Target, Diablo homolog (mitochondrial) from Bugula neritina: MSITQSLSQTQCEWLLSGFKFVQRGSLRSTWLAAGVTSITVAGFCSTVKPAHGFTVSAAQPINLLDLDSLRKKVSEDQELTWGKVSNRAALELSNFTCNFVDVTFNRWMECEDLYHKYLEILLDIMEEFTKVIGTPAADDLWSSLMFVKGYLAEVKEERQHIQLLWNNCRDIAASVGQAAYSTGAADSSGYRLGQLMAAAESNISRMSSKTRSLELRLSEAEAGEIRKSSKHQKNSEKK

Starting minibinder, 69 residues: MRRRSSSSSDSDSADAEEVEEKLRRFAEKLARLMIEAVNSDNSEEALKEIKEELKIYIKLIRALQRRER

Folding the sequences together gives this model.
């Protein structure tokens, strides 16, 4: 593989920062390292915020294990009937599932923001490459393009994993929601889970629209690069 | 001859405590599996186990609803 350096000093610094960020650990570890990273890495990791109205507790993992709350309810010296046990179990299941949805959704949004950032970097390099097709500078940019595409492939693999996680999370939420509805005792919990899922799907739809737009721009840039490279090669062969 | 009409209520209360404890253990397992699924590179096995345990948990909830009647 021939590697040619034609990027600006600033572009090289961006790529090196991204490369070092990826190489320090798994892509999952690098997602979490925003607090001590360079401006480039901070730009990758800092973009996800919870959607407005998507407000399950920020301390989600701790709340998933709140078995003491359930034990307190039993010990309050109330007559414990099969109906009360069933209703408490359905409520707790819905609460666990709301927490699971929130955590999984936030992971998905972080992953998609990272993917968008890499697509934007790739588009920037493609734009510069197209300007210099047919000159010696094109070889360096082509090498950098292939290098960034390598990183994009790694981010795509992690993205596929997170999408699988979300698809299963959606299936789990649907099962829990149906169960909450059929018991009738967890109407407020089933409503909350339904609202969380609707808000998450709305945000995912918006992010997917941006993803599709960026991917379309990349496809158009690649087609334009192919046409321009082919024209230059034909002119060279003529002489 | 004398009968006690309330004895089943006392037995049901003790049984309900035992069932509540078992449901608590299931909920704890589900919570741990959910945390594992989010944090692990190998989420597929944890997600499969969550789905299986969830079926059992929902069946228990429905069985308790039938017993109340």
């Amino acid at each position: 593989m021939s590697i040619t350096q034609s990027l600006s000093q600033t572009q090289c610094e961006w790529l090196l920062s991204g490369f070092k960020f990826v190489q320090r650990g798994s892509l999952r570890s690098t997602w979490l390292a925003a607090g001590v990273t360079s401006i480039t890495v901070a730009g990758f990791c800092s973009t996800v915020k919870p959607a407005h109205g998507f407000t399950v507790s920020a301390a989600q993992p701790i709340n998933l294990l709140d078995l003491d709350s359930l034990r307190k309810k039993v010990s309050e010296d109330q007559e414990l009937t099969w109906g009360k046990v069933s209703n408490r179990a359905a409520l707790e299941l819905s609460n666990f599932t709301c927490n699971f949805v929130d955590v999984t959704f936030n992971r998905w949004m972080e992953c998609e923001d990272l993917y968008h950032k890499y697509l934007e970097i790739l588009l920037d390099i493609m734009e510069e490459f197209t300007k210099v097709i047919g000159t010696p500078a094109a070889d360096d940019l082509w090498s950098s393009l292939m290098f960034v595409k390598g990183y994009l492939a790694e981010v795509k693999e992690e993205r596929q994993h997170i999408q699988l996680l979300w698809n299963n999370c959606r299936d789990i939420a649907a099962s829990v929601g149906q169960a909450a509805y059929s018991t009738g005792a967890a109407d407020s919990s089933g409503y909350r889970l339904g609202q969380l899922m609707a808000a998450a799907e709305s945000n995912i739809s918006r992010m997917s629209s941006k993803t599709r737009s960026l991917e379309l721009r990349l496809s158009e840039a690649e087609a334009g690069e192919i046409r321009k490279s082919s024209k230059h090669q034909k002119n060279s062969e003529k002489k | 001859m004398r009968r006690r009409s309330s004895s089943s209520s006392d037995s049901d209360s003790a049984d309900a405590e035992e069932v509540e404890e078992k449901l608590r253990r299931f909920a704890e397992k589900l919570a741990r599996l959910m945390i594992e699924a989010v944090n692990s590179d190998n989420s597929e096995e944890a997600l499969k186990e969550i789905k299986e345990e969830l079926k059992i948990y929902i069946k228990l909830i429905r069985a308790l609803q039938r017993r109340e009647r």

The binder laid two helices against a largely helical site. Target Leu93, Phe96, Phe100, Ile172 and Val176 formed a hydrophobic middle, with Trp82 at one end and Arg28, Asn168 and Asp171 toward the other. All structures and binding effects described here were computed, not measured. Each candidate was made by mutating the incumbent, the best binder up to that point.

## Candidate 1: position 68

Glutamate 68, in the binder's terminal loop, was mutated to aspartate. It had packed against target Trp82 and Gly83 and hydrogen-bonded to their backbone. Predicted binding was essentially unchanged, and the incumbent stayed. The shorter Asp68 kept the packing and the bond to Gly83, suggesting that the bond to Trp82 was dispensable.

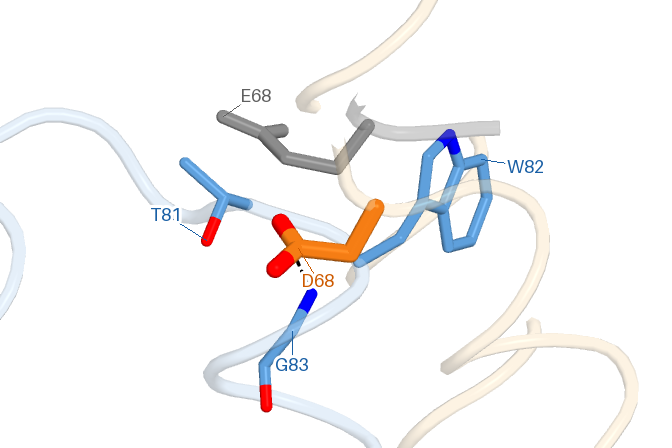
Glutamate 68 to aspartate beside target Trp82 and Gly83, with the old side chain gray, the new one orange and target residues blue. Each close-up shows one of several predicted models, with close polar atoms joined by dashes; some don't hold up in repeat predictions, and the text doesn't count them.

## Candidate 2: positions 20, 50 and 64

This candidate combined glutamate 20 to phenylalanine, isoleucine 50 to valine and leucine 64 to glutamate. Glu20 had touched target Val74 and Val85, Ile50 target Ile172, and Leu64 target Trp82, Val85 and Ser86. Predicted affinity fell sharply, and the mutations were discarded. No reliable bound arrangement emerged. Placing a charge on the greasy patch beneath binder residue 64 was a plausible cause, but was not tested alone.

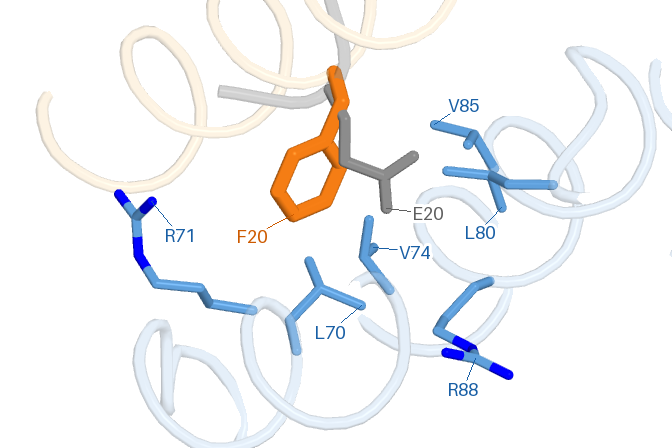
Glutamate 20 to phenylalanine, with target Val74, Val85 and Arg88.

## Candidate 3: positions 17, 23 and 28

The first helix received glutamate 17 to glutamine, leucine 23 to proline and glutamate 28 to tryptophan. Glu17 had grazed target Leu80, Leu23 had grazed target Val85 and Ala89, and Glu28 had rested on target Leu67. Predicted binding was reduced, so the incumbent remained. The binder shifted: Pro23 met target Val85 and Trp28 met target Phe96, while binder Asp15 and Ala16 left target Trp82. Proline may have distorted the helix, although the other mutations could have contributed.

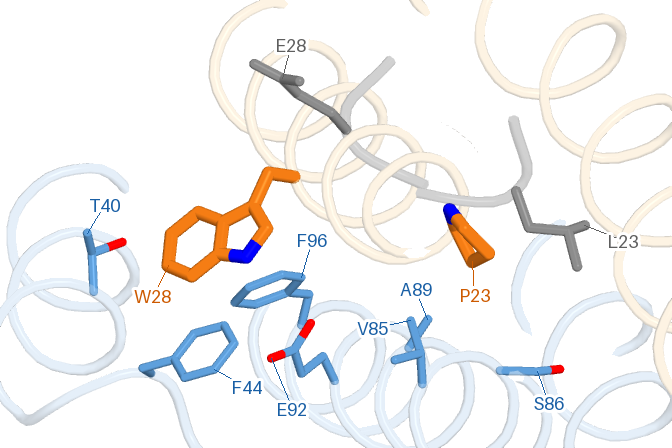
Glutamate 28 to tryptophan and leucine 23 to proline, with target Val85, Ala89 and Phe96.

## Candidate 4: position 50

Isoleucine 50, which packed from the second helix onto target Ile172, was mutated to tryptophan. A large fall in predicted affinity ruled this candidate out. Trp50 reached target Ile172, Ser175 and Val176, but the binder moved and its Lys51 lost hold of target Asn168. The ring was probably too bulky to fit without displacing its neighbors.

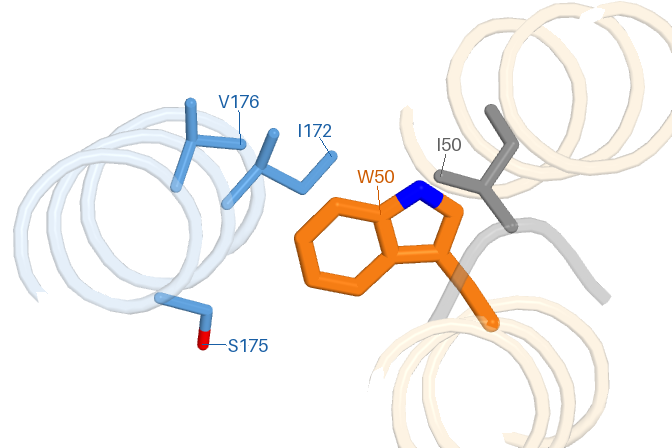
Isoleucine 50 to tryptophan, with target Ile172, Ser175 and Val176.

## Candidate 5: positions 47, 54 and 68

Leucine 47 to valine and leucine 54 to phenylalanine accompanied glutamate 68 to aspartate. On the target, Leu47 had contacted Leu165 and Asn168; Leu54, Leu93, Ile172 and Val176; and Glu68, Trp82 and Gly83. Predicted binding was greatly reduced, and nothing was kept. The complex could not be modelled with confidence. Because Asp68 alone had been tolerated, suspicion fell on reshaping one or both leucines.

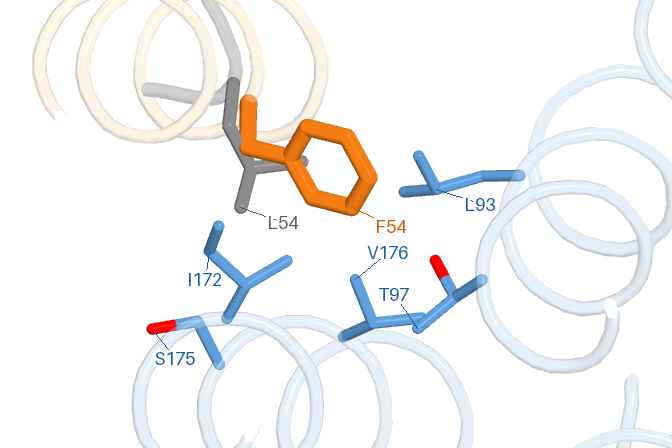
Leucine 54 to phenylalanine, overlaid on the earlier pose, with target Leu93, Ile172 and Val176.

## Candidate 6: positions 16, 40 and 43

The mutations were alanine 16 to leucine, serine 40 to glutamine and serine 43 to threonine. Ala16 had lain against target Leu80 and Trp82, Ser40 had a backbone hydrogen bond with target Arg28, and Ser43 had brushed target His161 and Leu165. Predicted affinity fell, leaving the incumbent in place. Leu16 added target Thr81, Gln40 traded Arg28 for target Glu158 and His161, and Thr43 hydrogen-bonded to His161. These contacts did not clearly explain the decline.

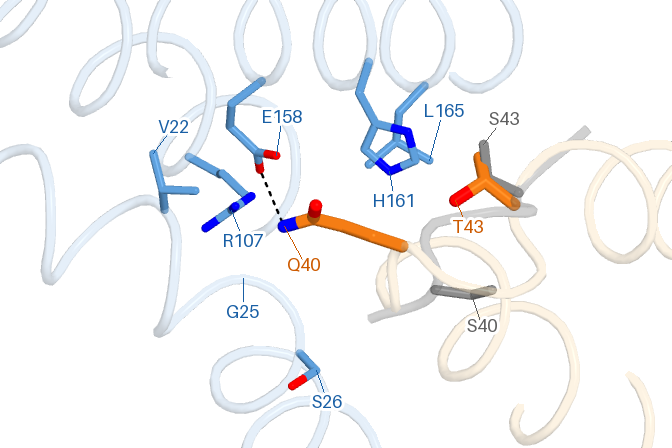
Serine 40 to glutamine and serine 43 to threonine, with the old binder overlaid on the new pose beside target Glu158 and His161.

## Candidate 7: position 68

Glutamate 68, the partner of target Trp82 and Gly83, was mutated to asparagine. The incumbent was retained, with predicted binding about the same. Asn68 packed on both residues without hydrogen-bonding to them, implying that neither those bonds nor the negative charge mattered much.

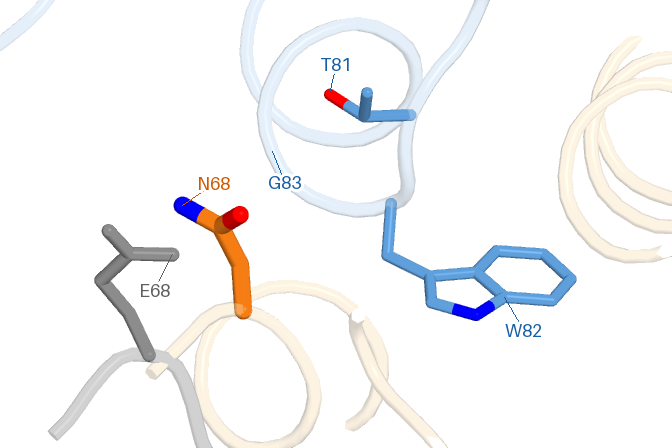
Glutamate 68 to asparagine, with target Trp82 and Gly83.

## Candidate 8: position 51

Lysine 51 to glutamine altered a second-helix residue that hydrogen-bonded to target Asn168 and formed a salt bridge with target Asp171. Predicted binding was reduced, and lysine was kept. Gln51 preserved the hydrogen bond and touched target Ile172, but a neutral amide cannot form a salt bridge. The lost charge pairing was the likely cost.

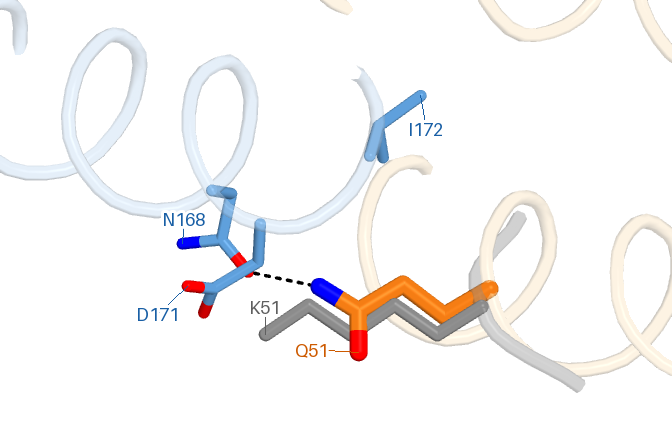
Lysine 51 to glutamine, with target Asn168, Asp171 and Ile172.

## Candidate 9: position 34

Methionine 34, which lay in the first helix against target Phe96 and Phe100, was mutated to asparagine. Predicted affinity dropped steeply, and the candidate was rejected. Its placement on the target became uncertain. A short polar side chain was presumably a poor substitute for flexible, nonpolar methionine against aromatic rings.

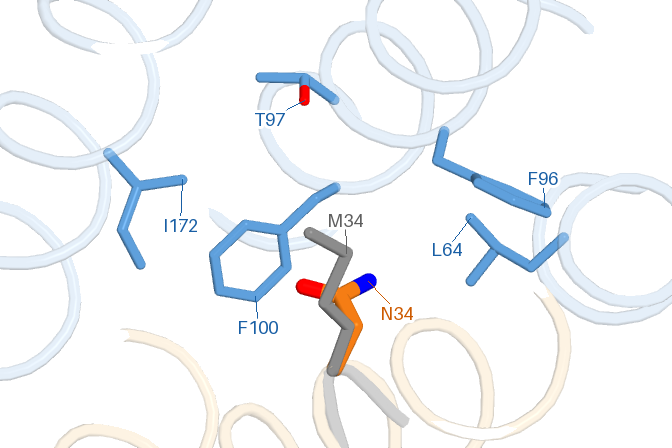
Methionine 34 to asparagine, overlaid on the earlier pose, with target Phe96 and Phe100.

## Candidate 10: positions 12, 13 and 43

Aspartate 12 to isoleucine, serine 13 to tryptophan and serine 43 to glutamine changed residues that had only skimmed the target, at Trp82, Leu80 and His161/Leu165, respectively. The incumbent stood, as predicted binding was strongly reduced. No dependable pose was found, and such marginal original contacts offered little explanation.

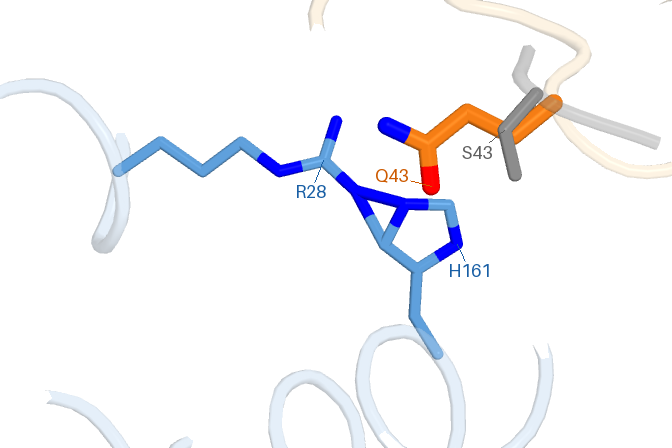
Serine 43 to glutamine, overlaid on the earlier pose, with target Arg28 and His161.

## Candidate 11: position 43

Serine 43, early in the second helix and in light contact with target His161 and Leu165, was mutated to aspartate. Predicted affinity fell substantially, so serine stayed. Asp43 packed on and hydrogen-bonded to His161, while distant binder Ile61 lost its backbone hydrogen bond with target Ser86. The contacts scarcely accounted for so large an effect. The position may prefer a small side chain, although threonine and glutamine had been tried only in combinations.

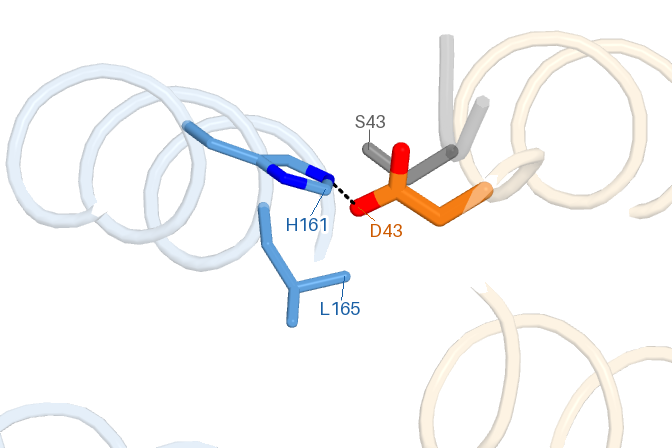
Serine 43 to aspartate, with target His161 and Leu165.

## Candidate 12: position 31

Alanine 31 was mutated to tyrosine. From the first helix, it had barely reached target Leu64, Leu65 and Phe96. Predicted binding improved, and this candidate became the incumbent. Tyr31 packed against target Leu64, Leu70 and Phe96 and hydrogen-bonded to target Asn99 and the backbone of Leu65. The ring probably filled hydrophobic space that alanine had left empty, while also offering a polar hydroxyl.

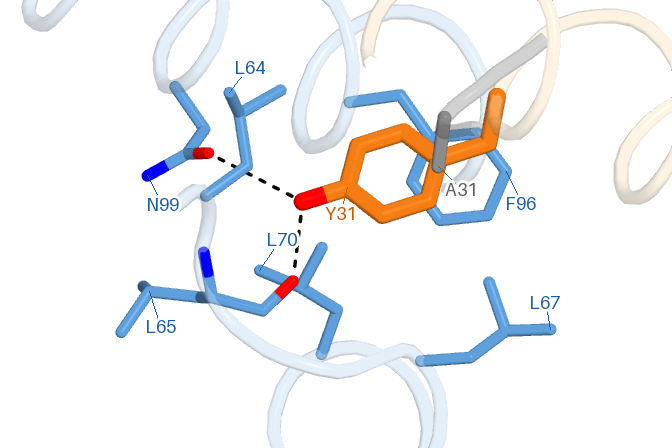
Alanine 31 to tyrosine, with target Leu64, Leu65, Leu70, Phe96 and Asn99.

## Candidate 13: positions 28, 40 and 42

On the Tyr31 background came glutamate 28 to aspartate, serine 40 to asparagine and asparagine 42 to methionine. Glu28 had packed on target Leu67 and formed a salt bridge with target Arg71, while Ser40 and Asn42, in the connecting loop, had grazed target His161. Predicted affinity fell markedly, and all were dropped. With no trustworthy pose, a shortened reach to Arg71 could not be distinguished from a disturbed loop.

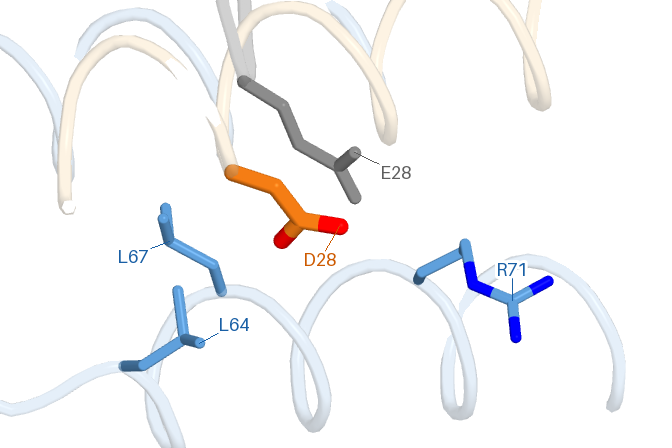
Glutamate 28 to aspartate, with target Leu67 and Arg71.

## Candidate 14: positions 20, 44 and 65

This candidate carried glutamate 20 to glutamine, glutamate 44 to serine and glutamine 65 to lysine. In the incumbent, Glu20 touched target Val85 and formed a salt bridge with target Arg88, Glu44 touched target Leu164, and Gln65 touched target Thr183. Predicted affinity rose, and all three mutations were adopted. Gln20 hydrogen-bonded to Arg88 and packed on target Leu80 and Val85, Ser44 largely withdrew from Leu164, and Lys65 stayed on Thr183. Binder Glu17 gained packing on Leu80, while Tyr31 lost its hydrogen bond to target Asn99. Closer packing around Leu80 or a less negative binder may have helped, but no mutation could be credited individually.

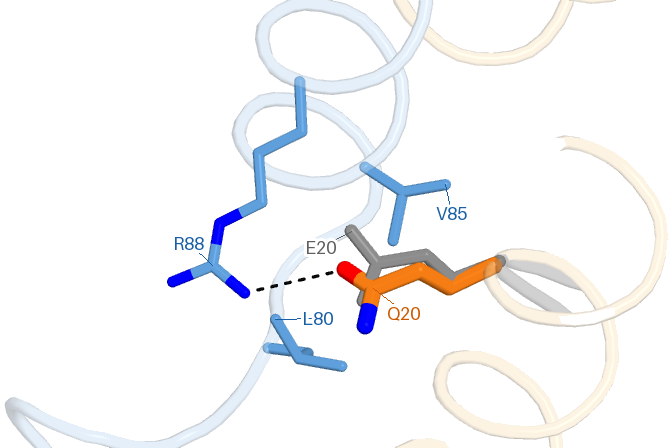
Glutamate 20 to glutamine, with the old binder overlaid on the new pose beside target Leu80, Val85 and Arg88.

## Candidate 15: position 67

Arginine 67, which packed on target Trp82 from the end of the second helix, was mutated to alanine. Predicted binding did not change appreciably, and the incumbent kept its arginine. Ala67 still touched Trp82, so the long charged side chain apparently added little.

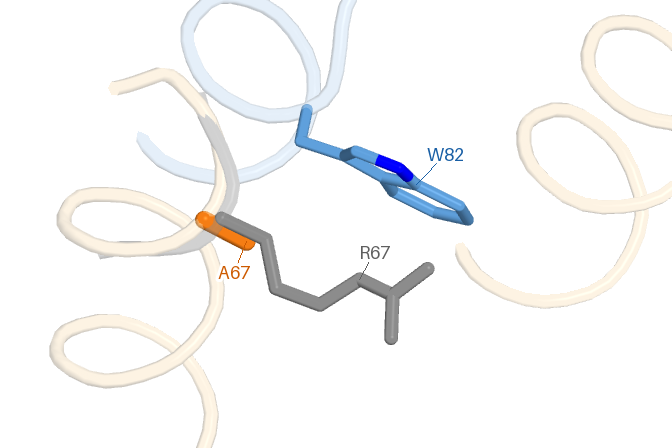
Arginine 67 to alanine, with target Trp82.

## What the target wants

Candidate 14 was the best design overall, carrying Gln20, Tyr31, Ser44 and Lys65. Its interface was confidently modelled, and its predicted binding was greatly improved over the start.

Final binder: MRRRSSSSSDSDSADAEEVQEKLRRFAEKLYRLMIEAVNSDNSSEALKEIKEELKIYIKLIRALKRRER

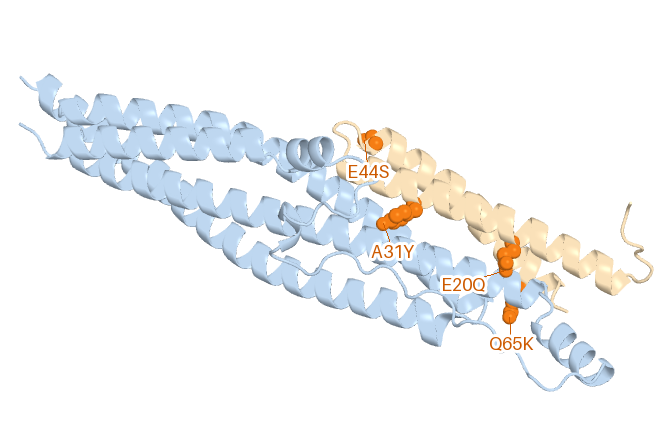
The final complex, with the target pale blue, the binder pale orange and side chains that differ from the start as orange spheres.

The predictions favored a hydrophobic center, with tyrosine at binder position 31 against target Phe96 and methionine at 34 against target Phe100. Moderately sized aliphatic residues at binder positions 47, 50 and 54 covered target Leu165, Ile172, Leu93 and Val176, although only position 50 was tested alone. Beside them, binder position 51 favored a positive charge paired with target Asp171.

At the Trp82 end of the target, binder Ala16, Val19 and Leu64 supplied nonpolar packing, while positions 67 and 68 tolerated the shorter side chains tried. Binder Gln20, Ser44 and Lys65 were favored as a set.

The predictions argued against tryptophan at binder position 50, a short polar residue at 34, loss of charge at 51 and aspartate at 43. Proline within the first helix and a charge at binder position 64 were also suspect, though seen only in combinations. New contacts alone did not ensure better predicted binding, particularly when the binder shifted and gave up existing ones.